Mutating a minibinder against a Nocardia protein

The target is an NAD(P)-binding domain-containing protein from Nocardia, possibly just one domain of it.

Target sequence: MRVLVIGATGDVGRGVVASCLKRGWTTVAAARTESTLADLAGKHNDPLLFTVPGSLHSEASAAELADAADLASASAVVVTVSGPWQPTPVAECGWNTVTEVFDKLLRPHVNAARVLLPRLSPGATYLAIGGGMADAVFPGMAPVSMVQAAQRNLVRAWSKENRDSGVKIRELLIAAMVNGRSTRAQAEPDWLTDVEIGERVAELLTDPDSNPGPVLTFSVKDRADA

Starting minibinder: MSLMEMIEEIADNGDKMTDEEIEEKVDEFLKEVREKLREGETNPKKKRLLERELEETSRRLRRMLRSGEIDVKEIVDALFELYFALNFFKMS

Folding the sequences together gives this model.
């Protein structure tokens, strides 16, 4: 297995990298910031871990990342995008605030469909990481909820369109709070750790047809020790 | 029992519960959220927002339970929203 992890230095991405390495998989960690990638590489100190600076923000960036990562040789691409959000009521969010959230969190998957998909080999998996705000709303969180719901429907539609290519389009929807690097101090026992999520990702990538739908929900009841 | 485990119990078994059993589980959940909010949140603006959301959700769910037209999915969705709200505001 050779796995490209995009967003590798984020709260979920670090756990995915760790779990891929634990399985003895060649792991290509991609993120925008070279210093955070170097820190990640230094912490693992593993000859199977490679780093590539890059993002899916634009089609040009996606093409450069695909070239640098040798995407045709990847068994899977895991994409986890996140960003900070200050709770802001809908009536206070001008349209450009909403589009900025979509640009950060949804556009990467659209760029992947246009630029990465043609470069993926038959048998490869594209796995998007989603979140439980796809099914939940709370005052001030609408743009984030909207993007997560939109991402789920993008994956569903893209998976239907892509039935015959041999590339599998999937989403792992995390229906819990994430206990990752930035959240560990506040985390509760029923938050899913980055490593637990990474282990579920690795299981799904080993057997991508084990789930009948393109979207798999992962929640507390699905933990290995549950 | 954690808040998420309470939600999942209703989601998995709610179609086999009586209206009274569902009400008891909902009341237990709402009580636990109120306890956690009192003990954990010190920012007055965040606390007021969460208390308002908790009160509005409580009222809506009790109205549904009194009507006898119980929608387990709607209950689960409402409880899940409170769970995320409570935990998300801990990080901000």
């Amino acid at each position: 297995m050779r796995v490209l992890v995009i967003g590798a230095t984020g709260d979920v991405g670090r756990g995915v990298v760790a779990s891929c390495l634990k399985r003895g998989w060649t792991t290509v960690a991609a993120a925008r910031t070279e210093s955070t990638l170097a820190d990640l590489a230094g912490k693992h100190n593993d000859p199977l871990l490679f780093t590539v600076p890059g993002s899916l923000h634009s089609e040009a960036s996606a093409a450069e990342l695909a070239d640098a990562a040798d995407l045709a040789s990847a068994s899977a691409v895991v994409v986890t995008v996140s960003g900070p959000w200050q709770p802001t009521p809908v009536a206070e969010c001008g349209w450009n605030t909403v589009t900025e959230v979509f640009d950060k969190l949804l556009r990467p998957h659209v760029n992947a469909a246009r630029v990465l998909l043609p470069r993926l080999s038959p048998g490869a998996t594209y796995l998007a990481i989603g979140g439980g705000m796809a099914d939940a709303v709370f005052p001030g969180m609408a743009p984030v909820s909207m993007v997560q719901a939109a991402q789920r429907n993008l994956v569903r539609a893209w998976s239907k369109e892509n039935r015959d290519s041999g590339v599998k389009i999937r989403e792992l929807l995390i229906a819990a709070m994430v206990n990752g690097r930035s959240t560990r101090a506040q985390a509760e026992p029923d938050w899913l750790t980055d490593v637990e999520i990474g282990e579920r990702v690795a299981e799904l990538l080993t057997d991508p047809d084990s789930n009948p739908g393109p979207v798999l929900t992962f929640s507390v009841k699905d933990r290995a020790d549950a | 029992m954690s808040l998420m485990e309470m939600i999942e119990e209703i989601a998995d078994n709610g179609d086999k519960m009586t209206d009274e059993e569902i009400e008891e589980k909902v009341d237990e959940f709402l009580k636990e959220v109120r306890e956690k909010l009192r003990e954990g949140e010190t920012n007055p603006k965040k606390k007021r927002l969460l208390e308002r959301e908790l009160e509005e959700t409580s009222r809506r769910l009790r109205r549904m339970l009194r009507s006898g037209e119980i929608d387990v999915k709607e209950i689960v969705d409402a409880l899940f929203e409170l769970y995320f709200a409570l935990n998300f505001f801990k990080m901000s």

Every structure and binding outcome here is computed rather than measured.

Problem: Our reference, the best design so far, is the starting binder. Does D12N/Y83L/F88W leave the target more firmly bound in the model?

Solution: No, far less firmly, and no reliable pose emerges. In the reference, binder Asp12 on helix 1 forms a salt bridge with target Lys221. On helix 4, Tyr83 hydrogen-bonds to target Asp190 and Phe88 rests against target Met141. Removing a charge, removing a hydroxyl or enlarging a ring could each be responsible.

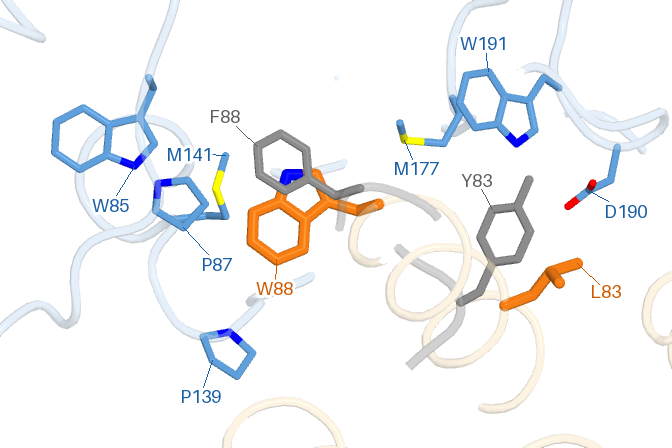
Y83L and F88W near target Met141, Met177 and Asp190, with old side chains gray, new ones orange and target residues blue. Each close-up shows one of several predicted models, with close polar atoms joined by dashes; the description keeps to bonds found in a majority of the models.

Problem: Is D77N/F80R, on helix 4, expected to increase affinity?

Solution: Yes, an increase is expected, and this becomes the reference. Binder Asp77 has no steady contact, while Asn77 grazes target Asp135. Arg80 gives up Phe80's packing against target Ala175. Less negative charge near Asp135 may help, though the mutations' effects cannot be separated.

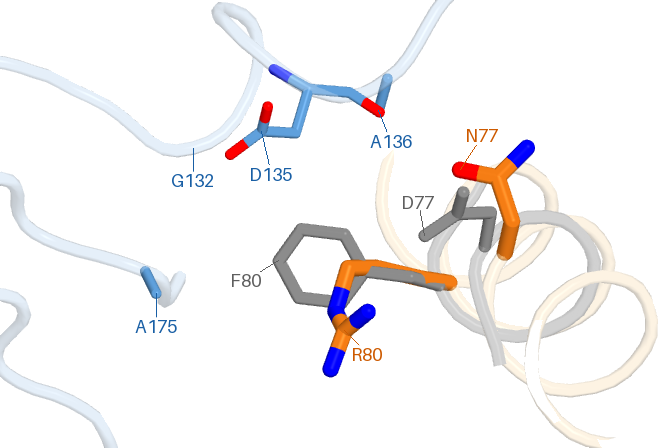
D77N and F80R near target Asp135 and Ala175.

Problem: Which predicted binding label fits N87D/F88D: gain, loss or neutral?

Solution: Loss, a large one, with no trustworthy pose. Binder Asn87 had packed against target Met177 and hydrogen-bonded to Trp191, while Phe88 touched target Met141. Carboxylates are costly to bury, so they probably suit this greasy surface poorly.

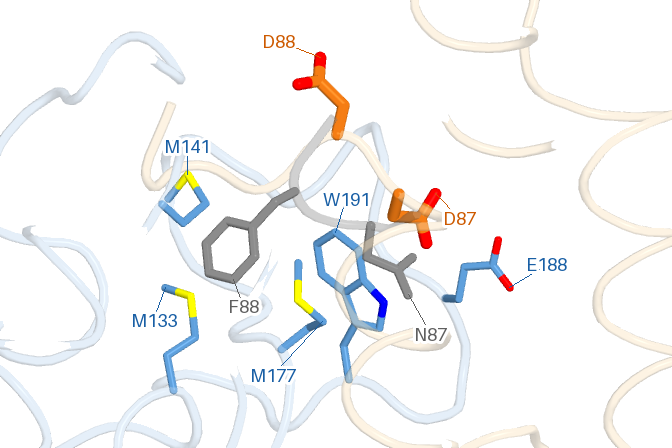
N87D and F88D near target Met141, Met177 and Trp191.

Problem: Does the model have K36E/F88W holding the target more firmly than the reference does?

Solution: No, less firmly. Binder Lys36, on helix 2, forms a salt bridge with target Glu188, and Glu36 puts a like charge there instead. Trp88 keeps the contact with target Met141 and reaches Phe138, but binder Leu49 and Phe84 lose some packing. Repulsion, crowding or both could explain the drop.

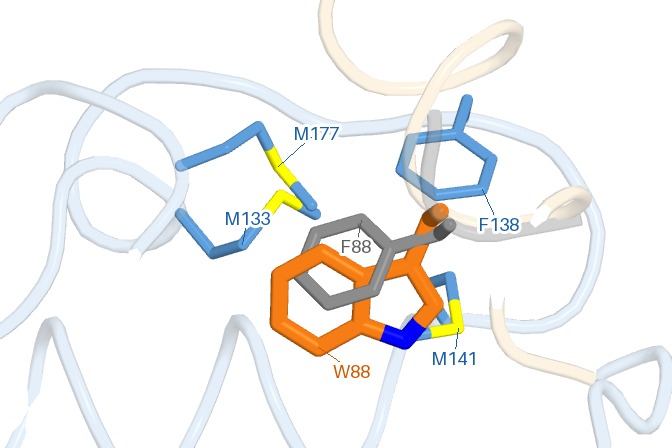
F88W near target Phe138 and Met141.

Problem: Should we expect K90N, late in helix 4, to raise affinity?

Solution: No, a decrease is expected, and the pose becomes uncertain. Binder Lys90 forms a salt bridge with target Glu188 and a hydrogen bond to the Gln186 backbone. Short, neutral asparagine probably lacks the reach and charge to replace it.

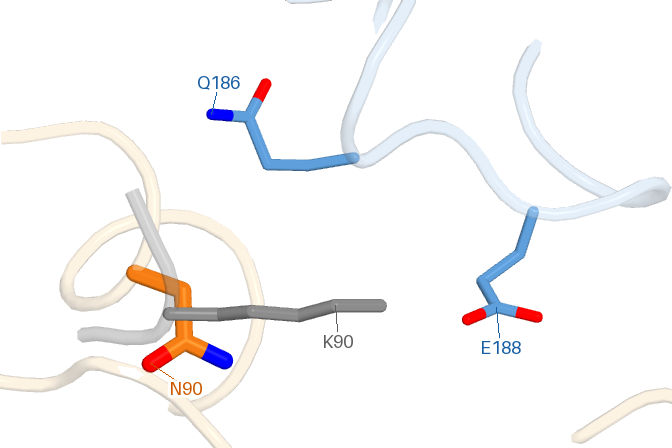
K90N near target Gln186 and Glu188.

Problem: Is E8D/Y83K a predicted gain, loss or neutral change for binding?

Solution: Loss. Binder Glu8, on helix 1, hydrogen-bonds to target Ser219 and the Lys221 backbone, whereas Asp8 makes no steady contact here. Lys83 trades tyrosine's packing on target Met177 for salt bridges with Glu188 and Asp190. The pose shifts, pulling binder Ser2 and Met4 off Asp190. The new charge pairs apparently cannot compensate, though neither mutation can be blamed alone.

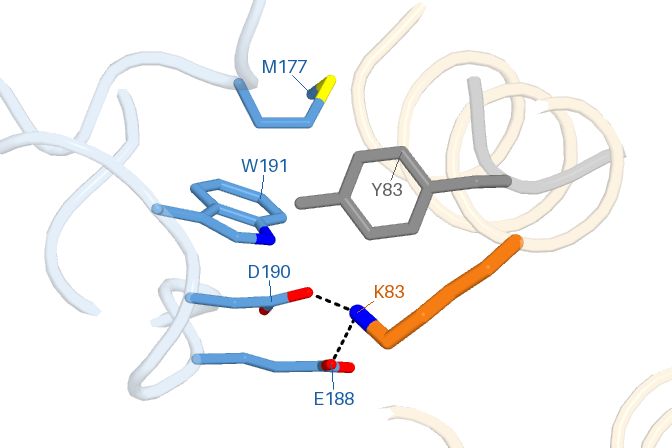
Y83K near target Met177, Glu188 and Asp190.

Problem: I'm curious whether M4A/E81A tightens the predicted hold on the target. Does it?

Solution: Yes, and both mutations carry forward. On helix 1, binder Ala4 keeps methionine's backbone hydrogen bond to target Asp190 and its packing on Val220. On helix 4, Ala81 loses glutamate's hydrogen bond to the target Val137 backbone but still touches Ala136 and Val137. Binder Tyr83 gains a hydrogen bond to the target Met177 backbone, while a few other contacts lapse. Smaller side chains may let the helices settle better.

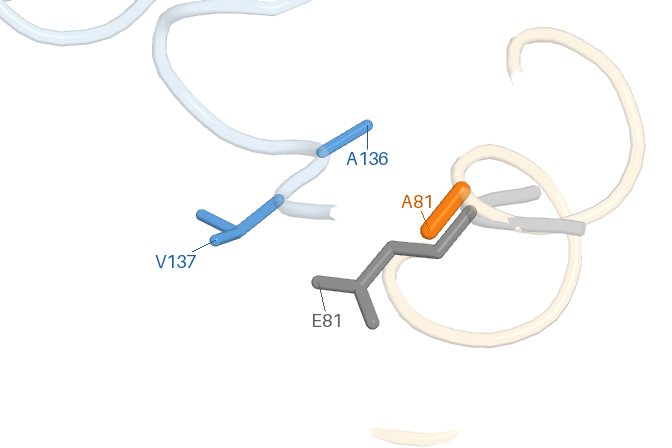
E81A beside target Ala136 and Val137.

Problem: Is F84M/F88E expected to increase affinity?

Solution: No, a large decrease is expected, with no dependable pose. Binder Phe84, on helix 4, nestles among target Gly132, Met133, Ala136, Phe138 and residues 175 to 177. Phe88 touches target Pro87 and Met141. Swapping one ring for a flexible chain and the other for a charge plausibly undermines this hydrophobic core.

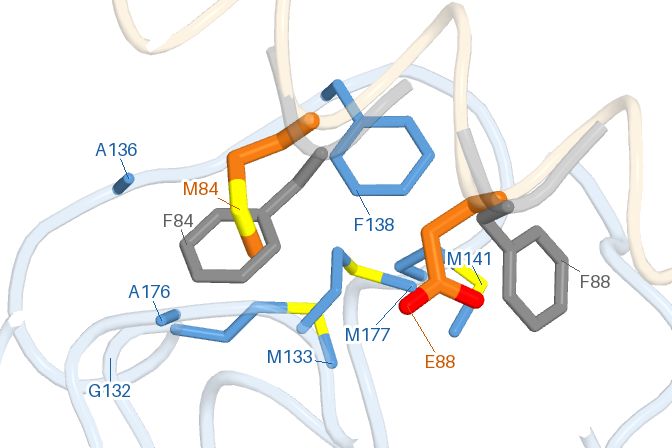
F84M and F88E near target Met133, Phe138, Met141 and Met177.

Problem: How would you label predicted binding for F89Y: gain, loss or neutral?

Solution: Gain, giving a new reference. Binder Tyr89, on helix 4, preserves phenylalanine's packing against target Pro87 and Phe138 and adds a hydrogen bond to the Pro139 backbone. Binder Ser92 also meets Pro87. The likely benefit is a hydroxyl that finds a partner without displacing the ring.

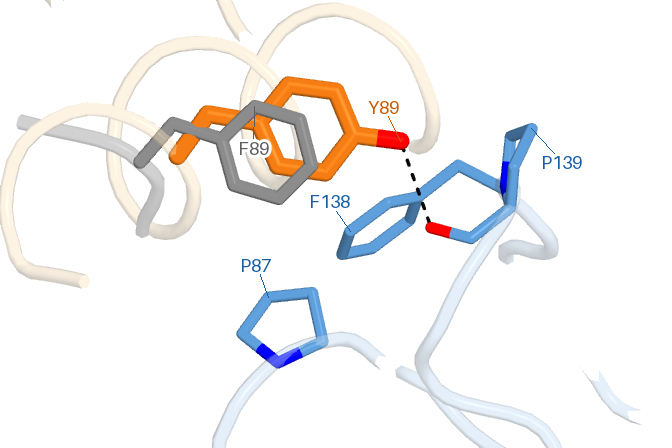
F89Y beside target Pro87, Phe138 and Pro139.

Problem: Would N77Y/F88L grip the target more firmly than the reference in the model?

Solution: No, far less firmly. Binder Tyr77 extends asparagine's contact with target Asp135 to Ala136 and Val137, but binder Ala81 and Phe84 lose Ala136. Where Phe88 touches target Met133, Phe138, Met141 and Met177, Leu88 retains only Met177. Leucine may fit poorly, or the bulky tyrosine may disturb how the helix sits.

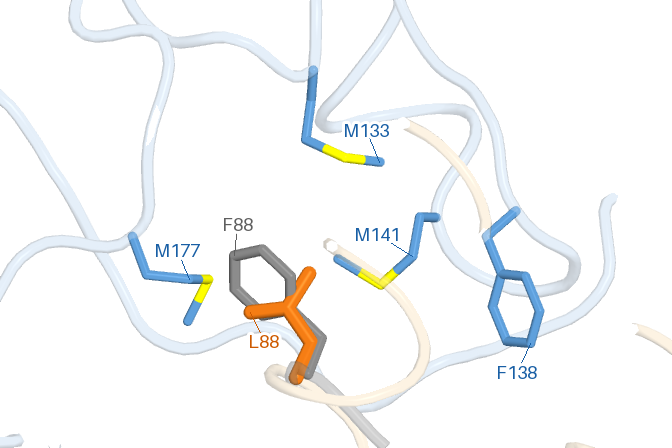
F88L near target Met133, Phe138, Met141 and Met177.

Problem: Is E53D, on helix 3, expected to improve affinity?

Solution: No, essentially no change is expected, so the reference keeps Glu53. Either acid packs against target Pro139, suggesting that the exact length matters little at this binder position.

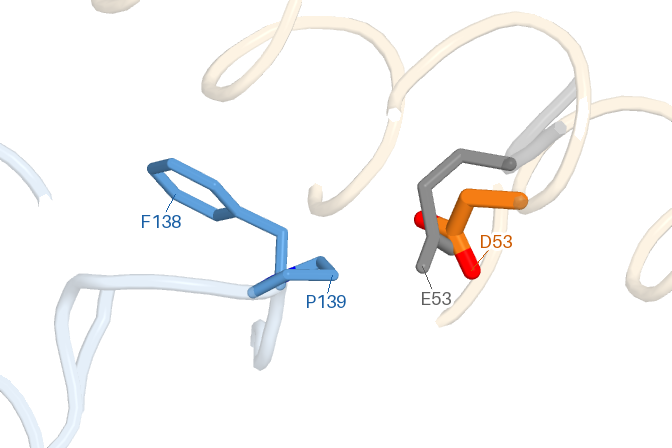
E53D near target Phe138 and Pro139.

Problem: For predicted binding, is L3E/F84L a gain, a loss or neutral?

Solution: A large loss. Binder Leu3, on helix 1, only brushes target Asp190, and Glu3 brings a like charge close to it. Leu84 holds on to target Phe138 and Met177 but loses phenylalanine's contacts with Gly132, Ala136, Ala175 and Ala176. Repulsion and an underfilled hollow may both contribute.

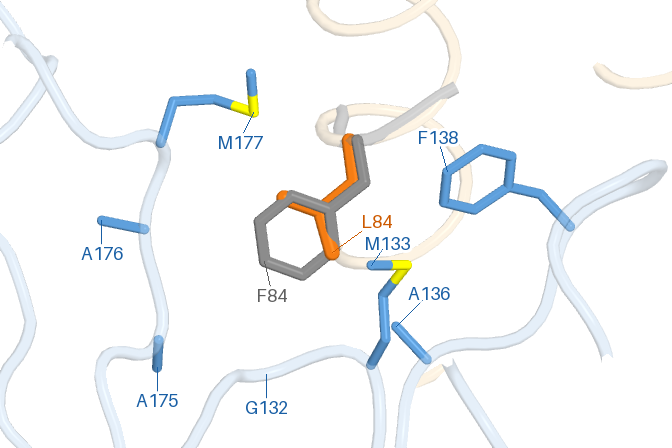
F84L among target Gly132, Ala136, Phe138 and Met177.

Problem: Does F88I leave the target more firmly bound than the reference does, as modelled?

Solution: Yes, more firmly, and Ile88 is kept. Like phenylalanine, it packs against target Met133, Phe138, Met141 and Met177, so the contacts alone don't explain the gain. An aromatic ring is evidently unnecessary here. Isoleucine's shape may fit better than leucine's, but leucine was only tried alongside N77Y.

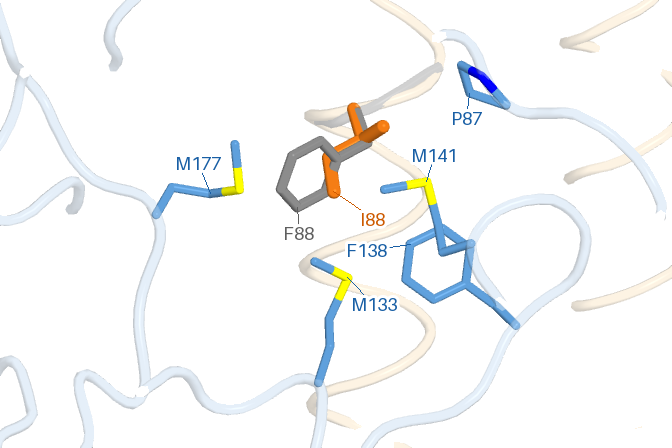
F88I among target Met133, Phe138, Met141 and Met177.

Problem: Is higher affinity expected from S2T, in the binder's opening loop?

Solution: No, about the same affinity is expected, and the reference stands. Binder Thr2 lies against target Asp190 just as serine does. Binder Leu3 gains a backbone hydrogen bond to Asp190 and Ala81 reaches target Phe138, without a clear payoff.

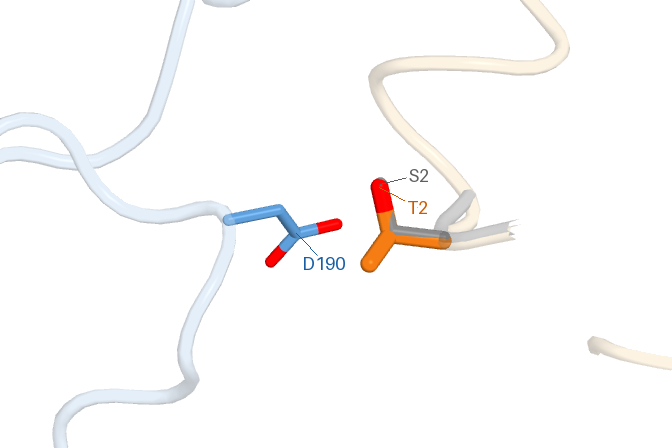
S2T beside target Asp190.

Problem: Which label does the prediction give E8Y/F84V for binding: gain, loss or neutral?

Solution: Loss, by a wide margin, and no convincing pose remains. The step replaces binder Glu8, which hydrogen-bonds to target Ser219 and lies along Lys221, with a bulky neutral ring. Valine is also probably too small to span Phe84's site between target Gly132, Phe138 and Met177. Either could be at fault.

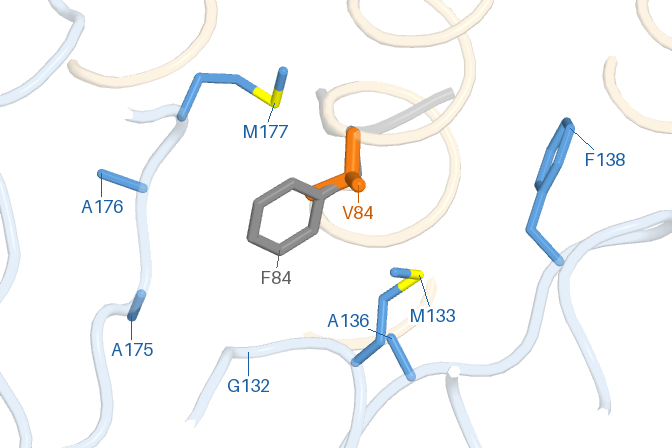
F84V near target Gly132, Phe138 and Met177.

Problem: Does S2T/E8D/T57V give a firmer predicted hold than the reference?

Solution: Yes, firmer, and all three are adopted. Binder Thr2 stays against target Asp190. Asp8 keeps glutamate's hydrogen bond to target Ser219 and adds one to the Lys221 backbone. Position 57, on helix 3, has no steady target contact as threonine or valine. Binder Arg80 also picks up target Ala136 and Ala175, while Met91 leaves Thr183. S2T alone was neutral, which points toward E8D, T57V or the combination. Asp8's earlier loss of contact came with Y83K and a shifted pose, so its value may depend on context.

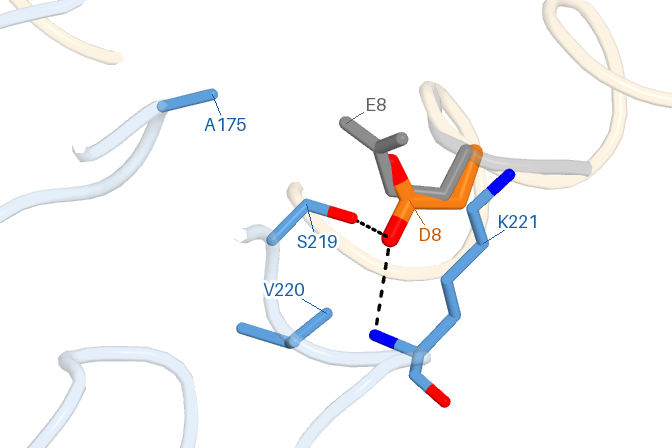
E8D beside target Ser219, Val220 and Lys221.

The best design overall carries S2T/M4A/E8D/T57V/D77N/F80R/E81A/F88I/F89Y. It is predicted to bind far better than the start, with a confidently modelled interface.

Final minibinder: MTLAEMIDEIADNGDKMTDEEIEEKVDEFLKEVREKLREGETNPKKKRLLERELEEVSRRLRRMLRSGEIDVKEIVNALRALYFALNIYKMS

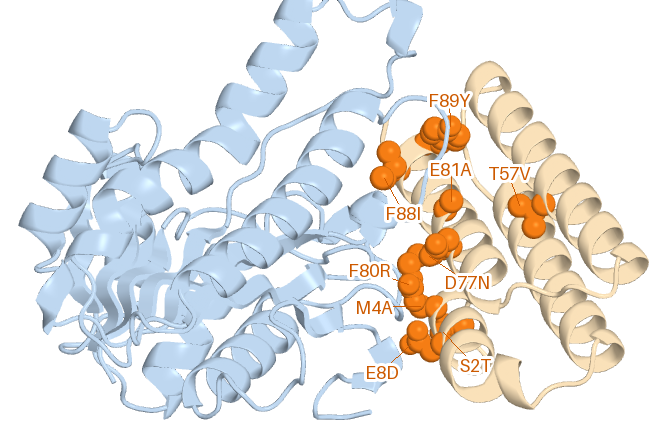
The final complex, with the target pale blue, the binder pale orange and side chains that differ from the start as orange spheres.

The predictions favor a hydrophobic face on binder helix 4, laid across target Met133, Phe138, Met141 and Met177. They favor phenylalanine at binder position 84, isoleucine at 88 and tyrosine at 89, whose hydroxyl can reach the target Pro139 backbone. Every replacement of Phe84 fares far worse, though always with a second mutation. The better designs also have a small alanine at 81 and neutral asparagine at 77.

Around that core, the models favor well-placed polar groups: binder Tyr83 for the target Met177 backbone and Asp190, Asn87 for Trp191, and Lys90 for Glu188. On helix 1, the binder's backbone meets target Asp190, while acids at 8 and 12 engage target Ser219 and Lys221. The predictions discourage shrinking position 84, placing acids or tryptophan at 88, replacing Lys90 with a short neutral residue, and bringing negative charge close to target Glu188 or Asp190.